# Tuning a nanobody against an ArsR/SmtB family regulator

The target is a metalloregulator ArsR/SmtB family transcription factor.

Target sequence: MKNIYLFKALGEETKYKILKCLLSGELCACKIPEKIGKTQSNTSMHLAKLLKWGLIKSRRNGRMILYSIKDRRIEKIFKLIEG

Starting nanobody, numbered sequentially along the chain: EVQLVESGGGLVQAGDSLRLSCTASGRTIRSSIVAWFRQAPGKEREFVSVILAIYDATDYADSVRGRFSISADSAKNTVYLQMNSLKPEDTAVYYCAVASLRYIREVRDPNIYAHWGQGTQVTVSS

Folding the sequences together gives this model.
Amino acid sequence: MKNIYLFKALGEETKYKILKCLLSGELCACKIPEKIGKTQSNTSMHLAKLLKWGLIKSRRNGRMILYSIKDRRIEKIFKLIEG
Amino acid sequence: EVQLVESGGGLVQAGDSLRLSCTASGRTIRSSIVAWFRQAPGKEREFVSVILAIYDATDYADSVRGRFSISADSAKNTVYLQMNSLKPEDTAVYYCAVASLRYIREVRDPNIYAHWGQGTQVTVSS
């Protein structure tokens, strides 16, 4: 995994919000845009980058795609920066 | 208290390499944000590179990406900046700085860094 993506993801607003909402567990692609206050197309673009970077993972459940955090460092970092 | 000591600067020719070192005391650099900034005469201090060694995370300014490499030796409490293919525009005083991990979203902002070294001069002649 490329370590340069961690700073990029945490420093970009939409990617940060996606990672934050996934801290509580797996979420459907359909629910993430509402939770972060962004459009579906904008959210999907950032999800694709986070998936490609190996920071999140996906699985299919019927017609739904579910996303979750893959890189555990993200959970540790959020505990430090958000308390 | 917390002290940062840079070394490795000097006068070199374009195309040469240099390796800067930043050794910290009074604070463990492994779990700190450690960055290099540089300041050319008449210009504002600009971000060069950053490392968070505990997570093996790095980033670079676009102007140095592919030429400079940042690394850490946690046992020596030291961060290195390997500078290859140096250009005259790389001429500057180079500073290392350390910040709390809580500022990981703002690593390029010099204002988040609580402790700074005295700087080491790098001069690249054509």
């Amino acid at each position: 995994m490329k370590n340069i993506y961690l700073f990029k993801a945490l420093g970009e607003e939409t990617k940060y919000k996606i990672l934050k909402c996934l801290l509580s567990g797996e979420l459907c692609a359909c629910k993430i845009p509402e939770k972060i206050g962004k459009t579906q197309s904008n959210t999907s673009m950032h999800l694709a980058k986070l998936l490609k970077w190996g920071l999140i993972k996906s699985r299919r459940n019927g017609r739904m795609i579910l996303y979750s955090i893959k890189d555990r460092r993200i959970e540790k970092i959020f505990k430090l920066i958000e308390g | 208290e917390v002290q940062l000591v840079e070394s490795g600067g000097g006068l070199v020719q374009a195309g040469d390499s240099l390796r800067l070192s930043c050794t910290a005391s009074g604070r463990t650099i492994r779990s700190s944000i450690v960055a290099w900034f540089r300041q050319a005469p008449g210009k504002e201090r600009e971000f060069v590179s950053v490392i968070l060694a505990i997570y093996d995370a790095t980033d670079y300014a676009d102007s140095v990406r592919g030429r400079f490499s940042i690394s850490a030796d946690s046992a020596k409490n030291t961060v290195y900046l390997q500078m290859n293919s140096l250009k005259p525009e790389d001429t500057a005083v180079y500073y290392c700085a350390v910040a709390s991990l809580r500022y990981i979203r703002e690593v390029r902002d010099p204002n988040i860094y609580a402790h700074w070294g005295q700087g080491t001069q790098v001069t690249v002649s054509s």

All structures and binding effects here are computed predictions, not experimental measurements.

## 1. What do Asp56→Gly and Arg102→Ala do to the nanobody?

Together they are predicted to destabilize the complex. Asp56, in the binder's CDR2 loop, hydrogen-bonds to target Asn3, while Arg102 in CDR3 only grazes target Leu80 and Ile81. The mutant has no reliable pose. Losing the aspartate side chain or loosening the loop may matter, but neither mutation is tested alone. The starting design remains the incumbent, the best so far.

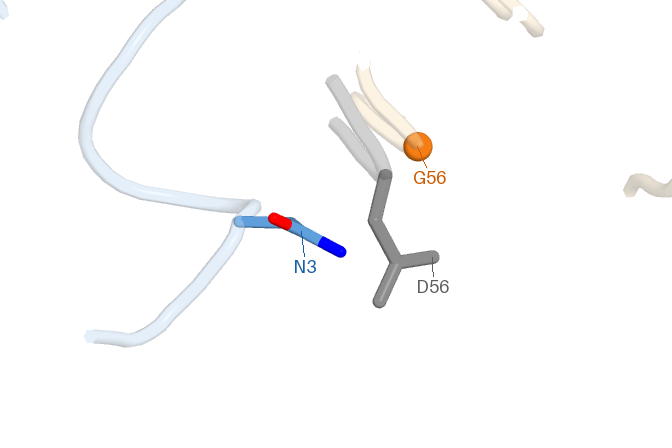
Asp56→Gly beside target Asn3, with the old side chain in gray, the new residue in orange and the target in blue. Only one of the repeated predictions is pictured each time, with dashes for its possible hydrogen bonds; the description keeps to bonds found in a majority of the models.

## 2. How do Thr58→Val and Arg105→Phe fare?

This mutant is predicted to destabilize the complex strongly, and its placement is uncertain. Thr58 makes little contact, but Arg105 lies against target Leu10 and Tyr16 and hydrogen-bonds to the Leu10 backbone. Phenylalanine offers neither that polar tip nor arginine's flexible reach, which may contribute.

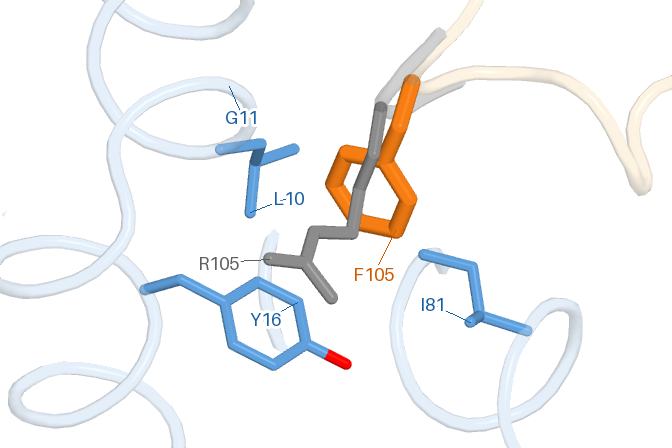
Arg105→Phe with target Leu10, Gly11, Tyr16 and Ile81.

## 3. What about Ile51→Val with Arg105→Ser?

Strong destabilization is predicted here too. Ile51 only brushes target Phe7, and serine is probably too short to replace Arg105 against target Tyr16. Position 105 is the common suspect in this mutant and the last, though neither yields a dependable structure.

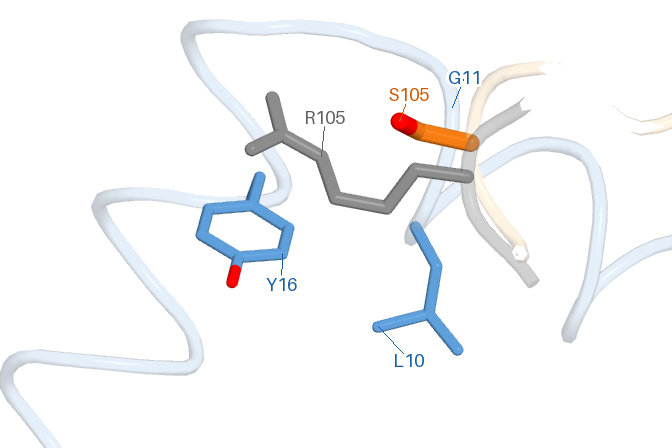
Arg105→Ser near target Leu10, Gly11 and Tyr16.

## 4. What happens with Ile104→Gly?

The mutation is predicted to destabilize the complex. In the incumbent, Ile104 reaches from CDR3 into a hydrophobic patch formed by target Phe7, Leu10, Ile77 and Ile81. The mutant cannot be placed with confidence, but glycine has no side chain and would presumably leave that patch uncovered.

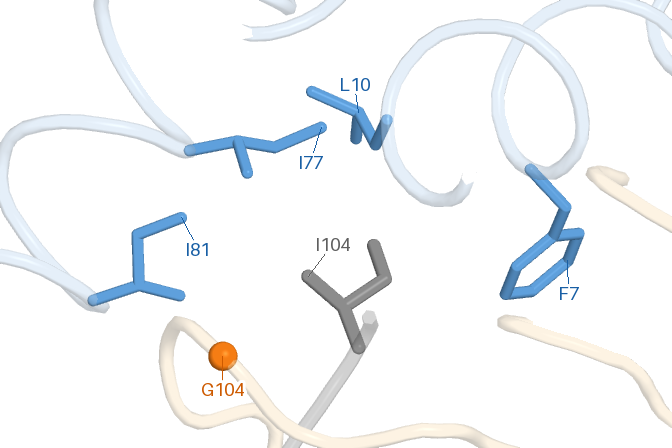
Ile104→Gly, overlaid on the incumbent's pose, with target Phe7, Leu10, Ile77 and Ile81.

## 5. Where do Val50→Asn and Tyr55→Trp lead?

The prediction is a greatly destabilized complex with no clear binding geometry. In the incumbent's CDR2, Val50 rests on target Phe7, and Tyr55 lies against target Arg73, Lys76 and Ile77. Asparagine puts a polar amide at a nonpolar contact, and tryptophan needs more room than tyrosine. Either could be responsible.

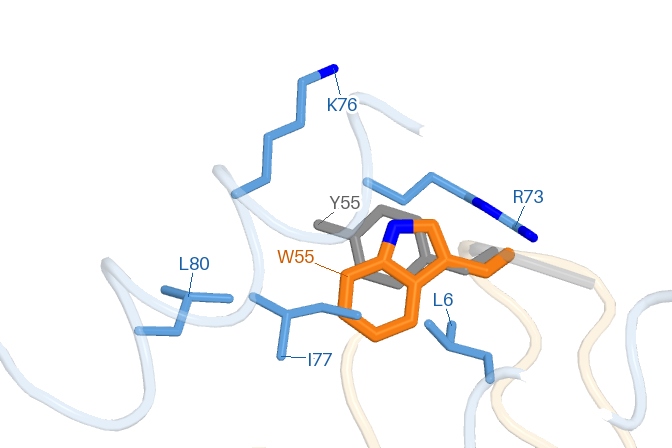
Tyr55→Trp, overlaid on the incumbent's pose, among target Leu6, Arg73, Lys76, Ile77 and Leu80.

## 6. What do Tyr55→Phe and Thr58→Met change?

They are predicted to stabilize the complex, and this mutant becomes the incumbent. Phe55 keeps tyrosine's packing and its backbone hydrogen bond to target Arg73, and also reaches target Leu80. Where Thr58 hardly met the target, Met58 settles against Asn3 and Ile4 and forms a backbone-to-backbone hydrogen bond with Asn3. The longer side chain may help seat CDR2 along the target's N-terminal segment, although the two mutations' effects cannot be separated.

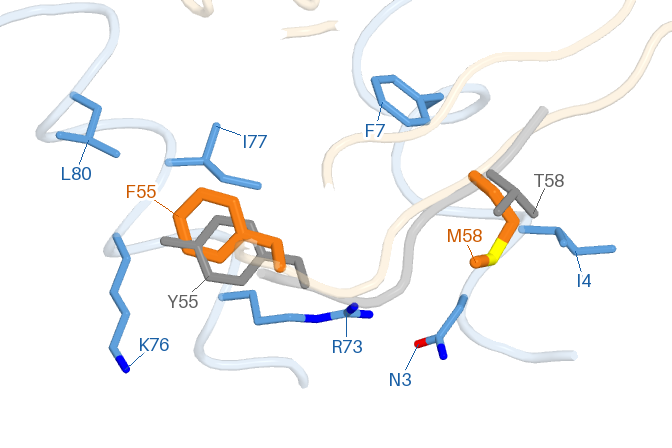
Tyr55→Phe and Thr58→Met with target Asn3, Ile4, Phe7, Arg73, Lys76, Ile77 and Leu80.

## 7. How do Val50→Leu and Ile51→Leu compare?

Against the new incumbent, they are predicted to destabilize the complex sharply. Val50 sits on target Phe7, with Ile51 at the fringe of that contact. Leucine adds bulk at 50 and moves the branch point at both positions, so shape may matter as well as hydrophobicity. There is no trustworthy pose to confirm this.

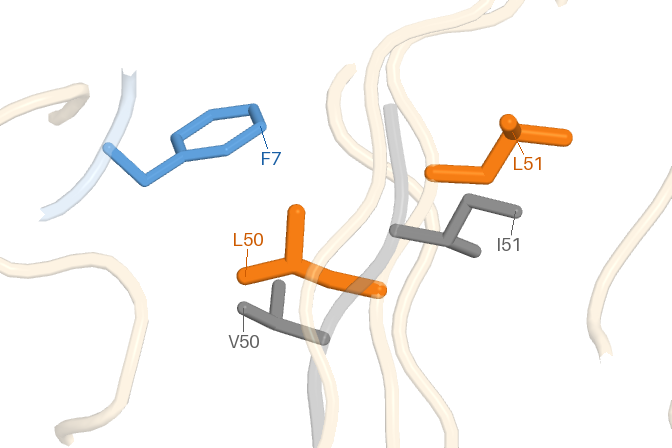
Val50→Leu and Ile51→Leu beside target Phe7.

## 8. What does Arg105→Met do alone?

It is predicted to destabilize the complex severely. Methionine still contacts target Tyr16, as arginine does in the incumbent, but binder Met58 loses its backbone hydrogen bond to target Asn3 and its packing against Ile4. Touching Tyr16 is apparently not enough. Arginine's charged, polar end may help set the orientation of the whole binder.

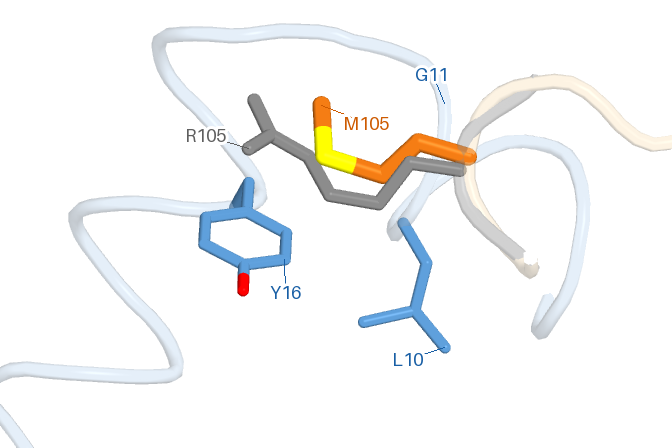
Arg105→Met with target Leu10, Gly11 and Tyr16.

## 9. What does Leu101→Val do alone?

It is predicted to stabilize the complex, so Val101 joins the incumbent. This CDR3 position leans on target Leu80 both before and after. The shorter, beta-branched valine might fit more easily or restrain the loop, but the contacts do not explain the gain.

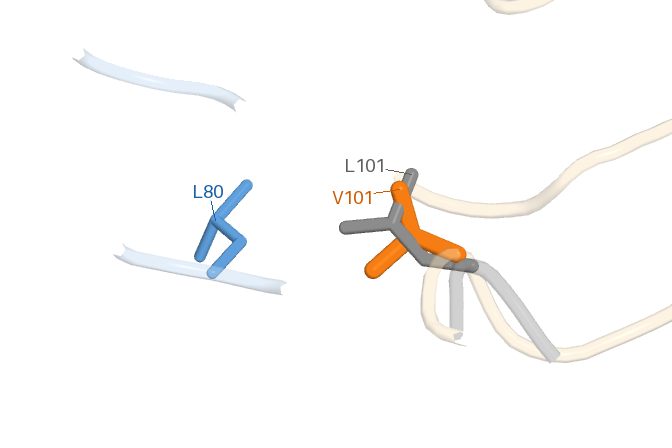
Leu101→Val next to target Leu80.

## 10. What comes of Ala57→Ile and Val107→Tyr?

A more stable complex is predicted, and both mutations carry forward. Ile57 keeps alanine's contacts with target Leu6 and Phe7 while offering more nonpolar surface. In CDR3, Tyr107 retains contact with target Phe7 and extends to Gly11. Binder Ile33, in CDR1, now meets Phe7 too, while binder Asp56 stops packing against target Asn3. Fuller enclosure of Phe7 is a plausible reason for the pair's benefit.

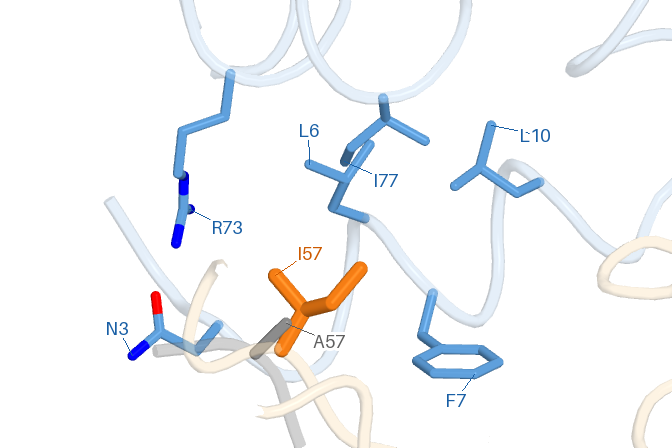
Ala57→Ile among target Asn3, Leu6, Phe7, Leu10, Arg73 and Ile77.

## 11. How do Asp56→Asn and Asp59→Gly play out?

The pair is predicted to stabilize the complex and enters the incumbent. Yet Asn56 gives up aspartate's hydrogen bonding to target Asn3, and Gly59 gives up packing against target Phe7 and Lys8, along with a salt bridge to Lys8. A close approach of like charges, between binder Arg108 and target Lys8, also disappears. That relief, or the lower cost of stripping water from uncharged residues, might outweigh the losses, but the contacts alone do not account for the result.

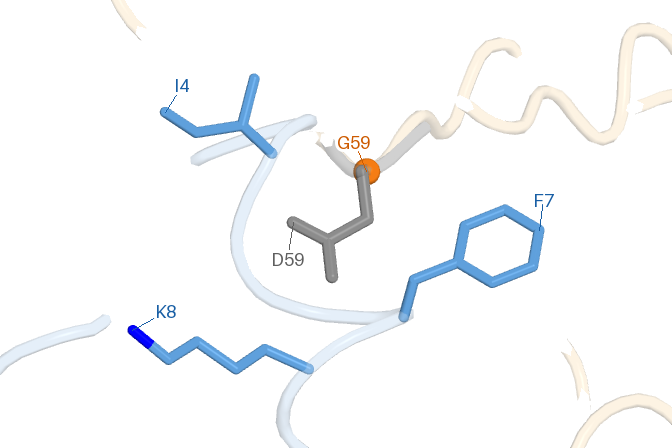
Asp59→Gly near target Ile4, Phe7 and Lys8.

## 12. What about Phe55→Ile with Ile57→Trp?

These mutations are predicted to destabilize the complex greatly, leaving no well-defined pose. Isoleucine removes the flat ring that lies against target Arg73, Lys76 and Ile77. Tryptophan may be too bulky for the space Ile57 occupies beside target Leu6 and Phe7. Either change, or both, could spoil the fit.

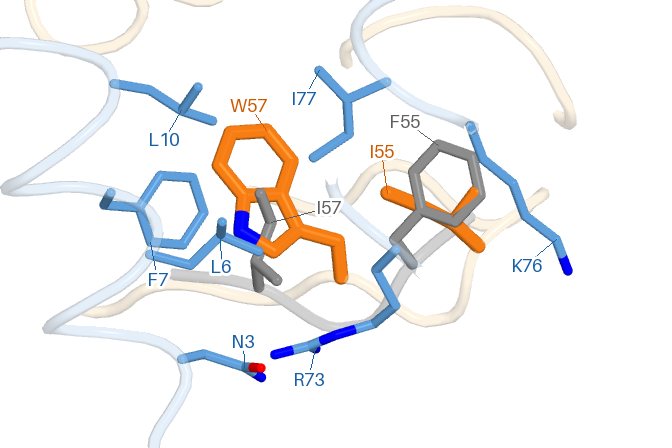
Phe55→Ile and Ile57→Trp with target residues including Leu6, Phe7, Arg73, Lys76 and Ile77.

## 13. What follows from Val50→Leu and Tyr107→Met?

A large destabilization is predicted, and the binder's position is unresolved. Val50 and Tyr107 both contact target Phe7 in the incumbent. Leucine may crowd that ring, consistent with mutant 7, while methionine takes away an aromatic partner. Their separate costs are unknown.

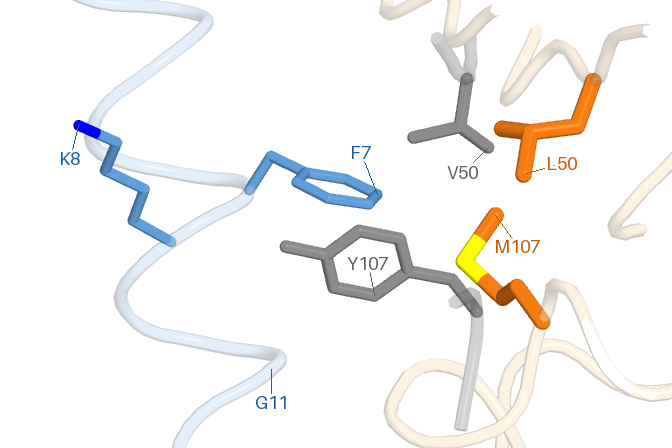
Val50→Leu and Tyr107→Met around target Phe7, Lys8 and Gly11.

## 14. How do Met58→Val and Val101→Ser fare?

This mutant is predicted to destabilize the complex. Val58 touches target Lys2 and Ile4 but lacks Met58's packing and backbone hydrogen bond with Asn3. Ser101 still meets target Leu80 but loses Ile81, which Val101 reaches in the incumbent. New contacts, a backbone hydrogen bond from binder Asn56 to target Arg73 and packing of binder Arg65 against target Ile4, apparently do not compensate.

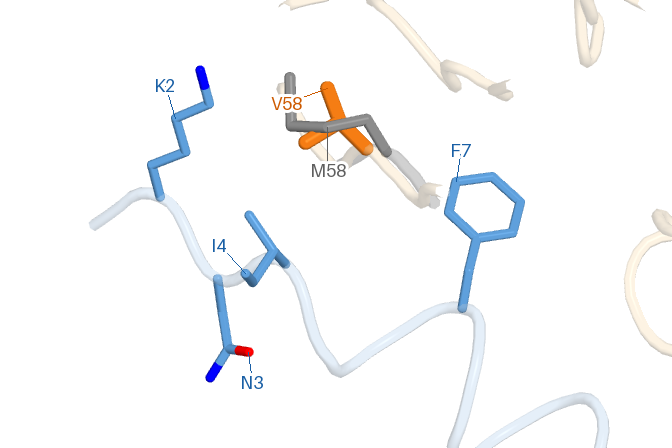
Met58→Val beside target Lys2, Asn3, Ile4 and Phe7.

## 15. What happens with Phe55→Leu and Arg105→Gly?

The complex is predicted to lose stability. Leu55 preserves phenylalanine's contacts, whereas Gly105 loses target Tyr16 and only skims Leu10 and Gly11. Binder Asn56 and Ile57 gain contacts, but Met58 leaves target Ile4 and Ile104 leaves target Ile81. The shift partly echoes Arg105→Met, suggesting a role for the missing arginine, though leucine may contribute.

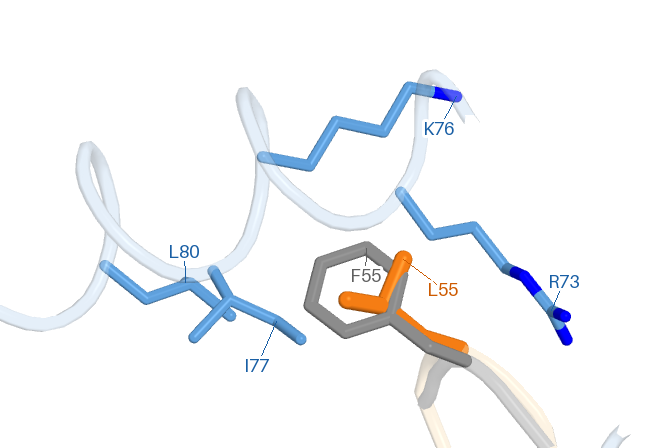
Phe55→Leu with target Arg73, Lys76, Ile77 and Leu80.

## 16. What do Ser31→Glu and Asn56→Ser change?

They are predicted to destabilize the complex strongly. Both positions are peripheral: Ser31 in CDR1 grazes target Leu80, and Asn56 grazes target Asn3 and Arg73. A new charge near Leu80 could be unfavorable, but with such light contacts and no reliable mutant structure, the size of the effect is unexplained.

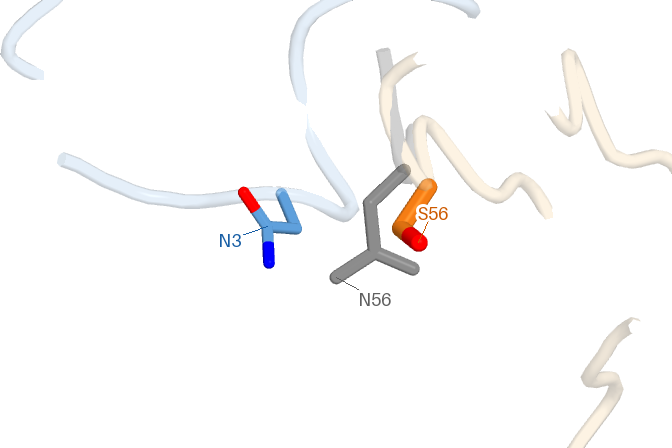
Asn56→Ser, overlaid on the incumbent's pose, beside target Asn3.

## 17. Where do Phe55→Ala and Arg108→Lys lead?

Destabilization is the predicted result. Ala55 keeps the backbone hydrogen bond to target Arg73 and contact with Ile77, but no longer packs against Arg73 or Lys76. Lys108 makes no consistent contact, where arginine brushed target Lys8 and Gly11. Binder Ile54 and Asn56 gain backbone hydrogen bonds to target Lys76 and Arg73, respectively, while Met58 loses target Ile4. The loop seems to adjust without fully replacing the ring.

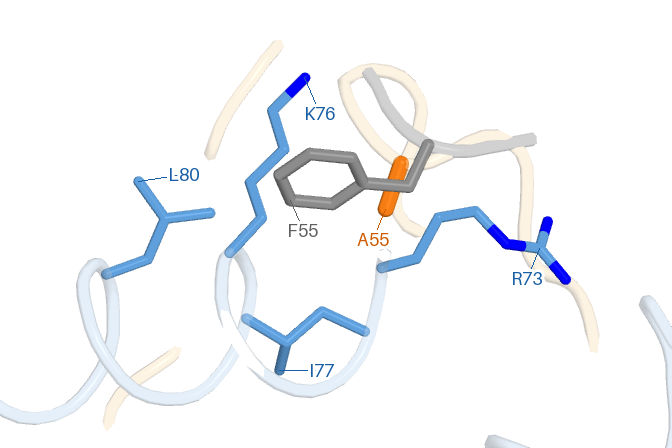
Phe55→Ala with target Arg73, Lys76, Ile77 and Leu80.

## 18. What does Ile51→Val do alone?

Removing this single carbon is predicted to destabilize the complex. Both residues make only glancing contact with target Phe7, so the interface offers no explanation. Ile51 may instead support CDR2 from within the nanobody.

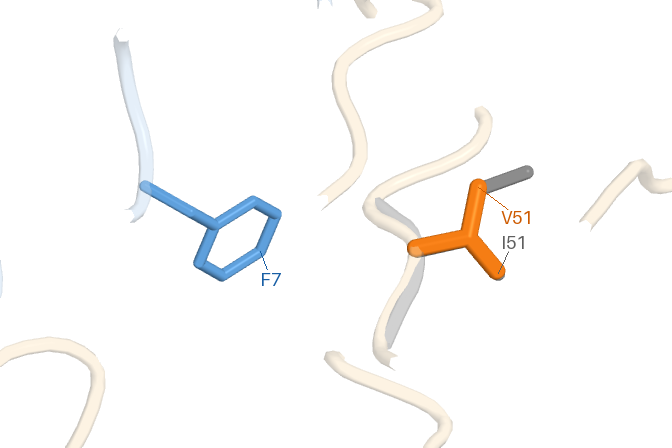
Ile51→Val near target Phe7.

## 19. What comes of Ile57→Val and Gly59→Ser?

The pair is predicted to destabilize the complex sharply. Val57 still contacts target Leu6 and Phe7, and Ser59 now presses on Phe7. Meanwhile, binder Leu52 moves from target Phe7 to Ile77, Ile104 loses target Leu10, and Asn56 gains a backbone hydrogen bond to target Asn3. Small changes in volume appear to unsettle the surrounding hydrophobic cluster, and the incumbent stands.

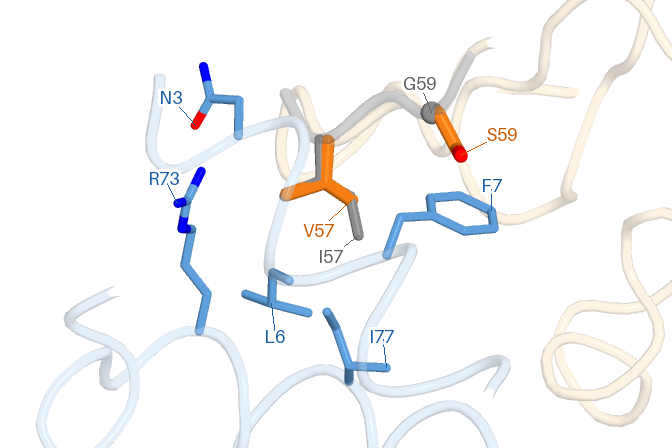
Ile57→Val and Gly59→Ser among target Asn3, Leu6, Phe7, Arg73 and Ile77.

## What this target wants from a binder

The best design is mutant 11, which carries Tyr55→Phe, Asp56→Asn, Ala57→Ile, Thr58→Met, Asp59→Gly, Leu101→Val and Val107→Tyr. It is predicted to form a far more stable complex than the starting nanobody, with a confidently modelled interface.

Final sequence: EVQLVESGGGLVQAGDSLRLSCTASGRTIRSSIVAWFRQAPGKEREFVSVILAIFNIMGYADSVRGRFSISADSAKNTVYLQMNSLKPEDTAVYYCAVASVRYIREYRDPNIYAHWGQGTQVTVSS

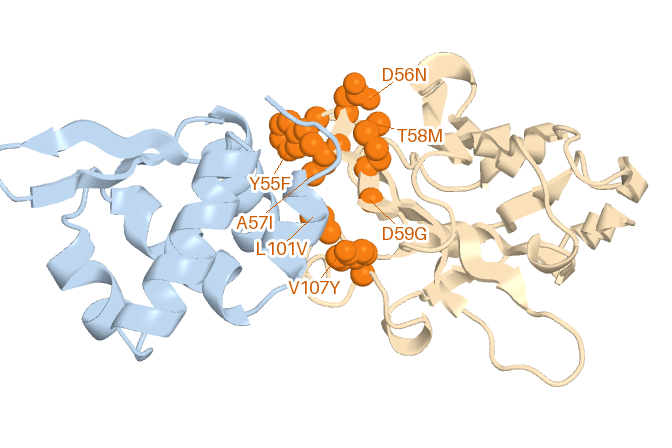
The final complex, with the target in pale blue, the binder in pale orange and side chains that differ from the start as orange spheres.

The predictions favor a closely fitted nonpolar shell around target Phe7, built from binder Ile33, Val50, Leu52, Ile57, Ile104 and the ring of Tyr107. Branched hydrophobic side chains extend it, with Ile104 on target Leu10 and Ile81, and a compact Val101 on target Leu80 and Ile81.

Around that core, they favor phenylalanine at 55 against target Arg73, Lys76 and Ile77, methionine at 58 along target Asn3 and Ile4, and arginine at 105 beside target Tyr16. Asn56 and Gly59 together are preferred to the original aspartates. The evidence is cleanest for Ile51, Val101, Ile104 and Arg105, each tested by a single mutation. The other preferences rest on paired mutations or on contacts alone.

The predictions argue against replacing Arg105, stripping Ile104 or shortening Ile51. Less directly, they discourage polarity or extra bulk at 50, a non-aromatic residue at 55, and tryptophan at 55 or 57. Near target Phe7, even swaps between similar hydrophobic residues can carry a predicted cost, so side-chain shape deserves as much care as chemistry.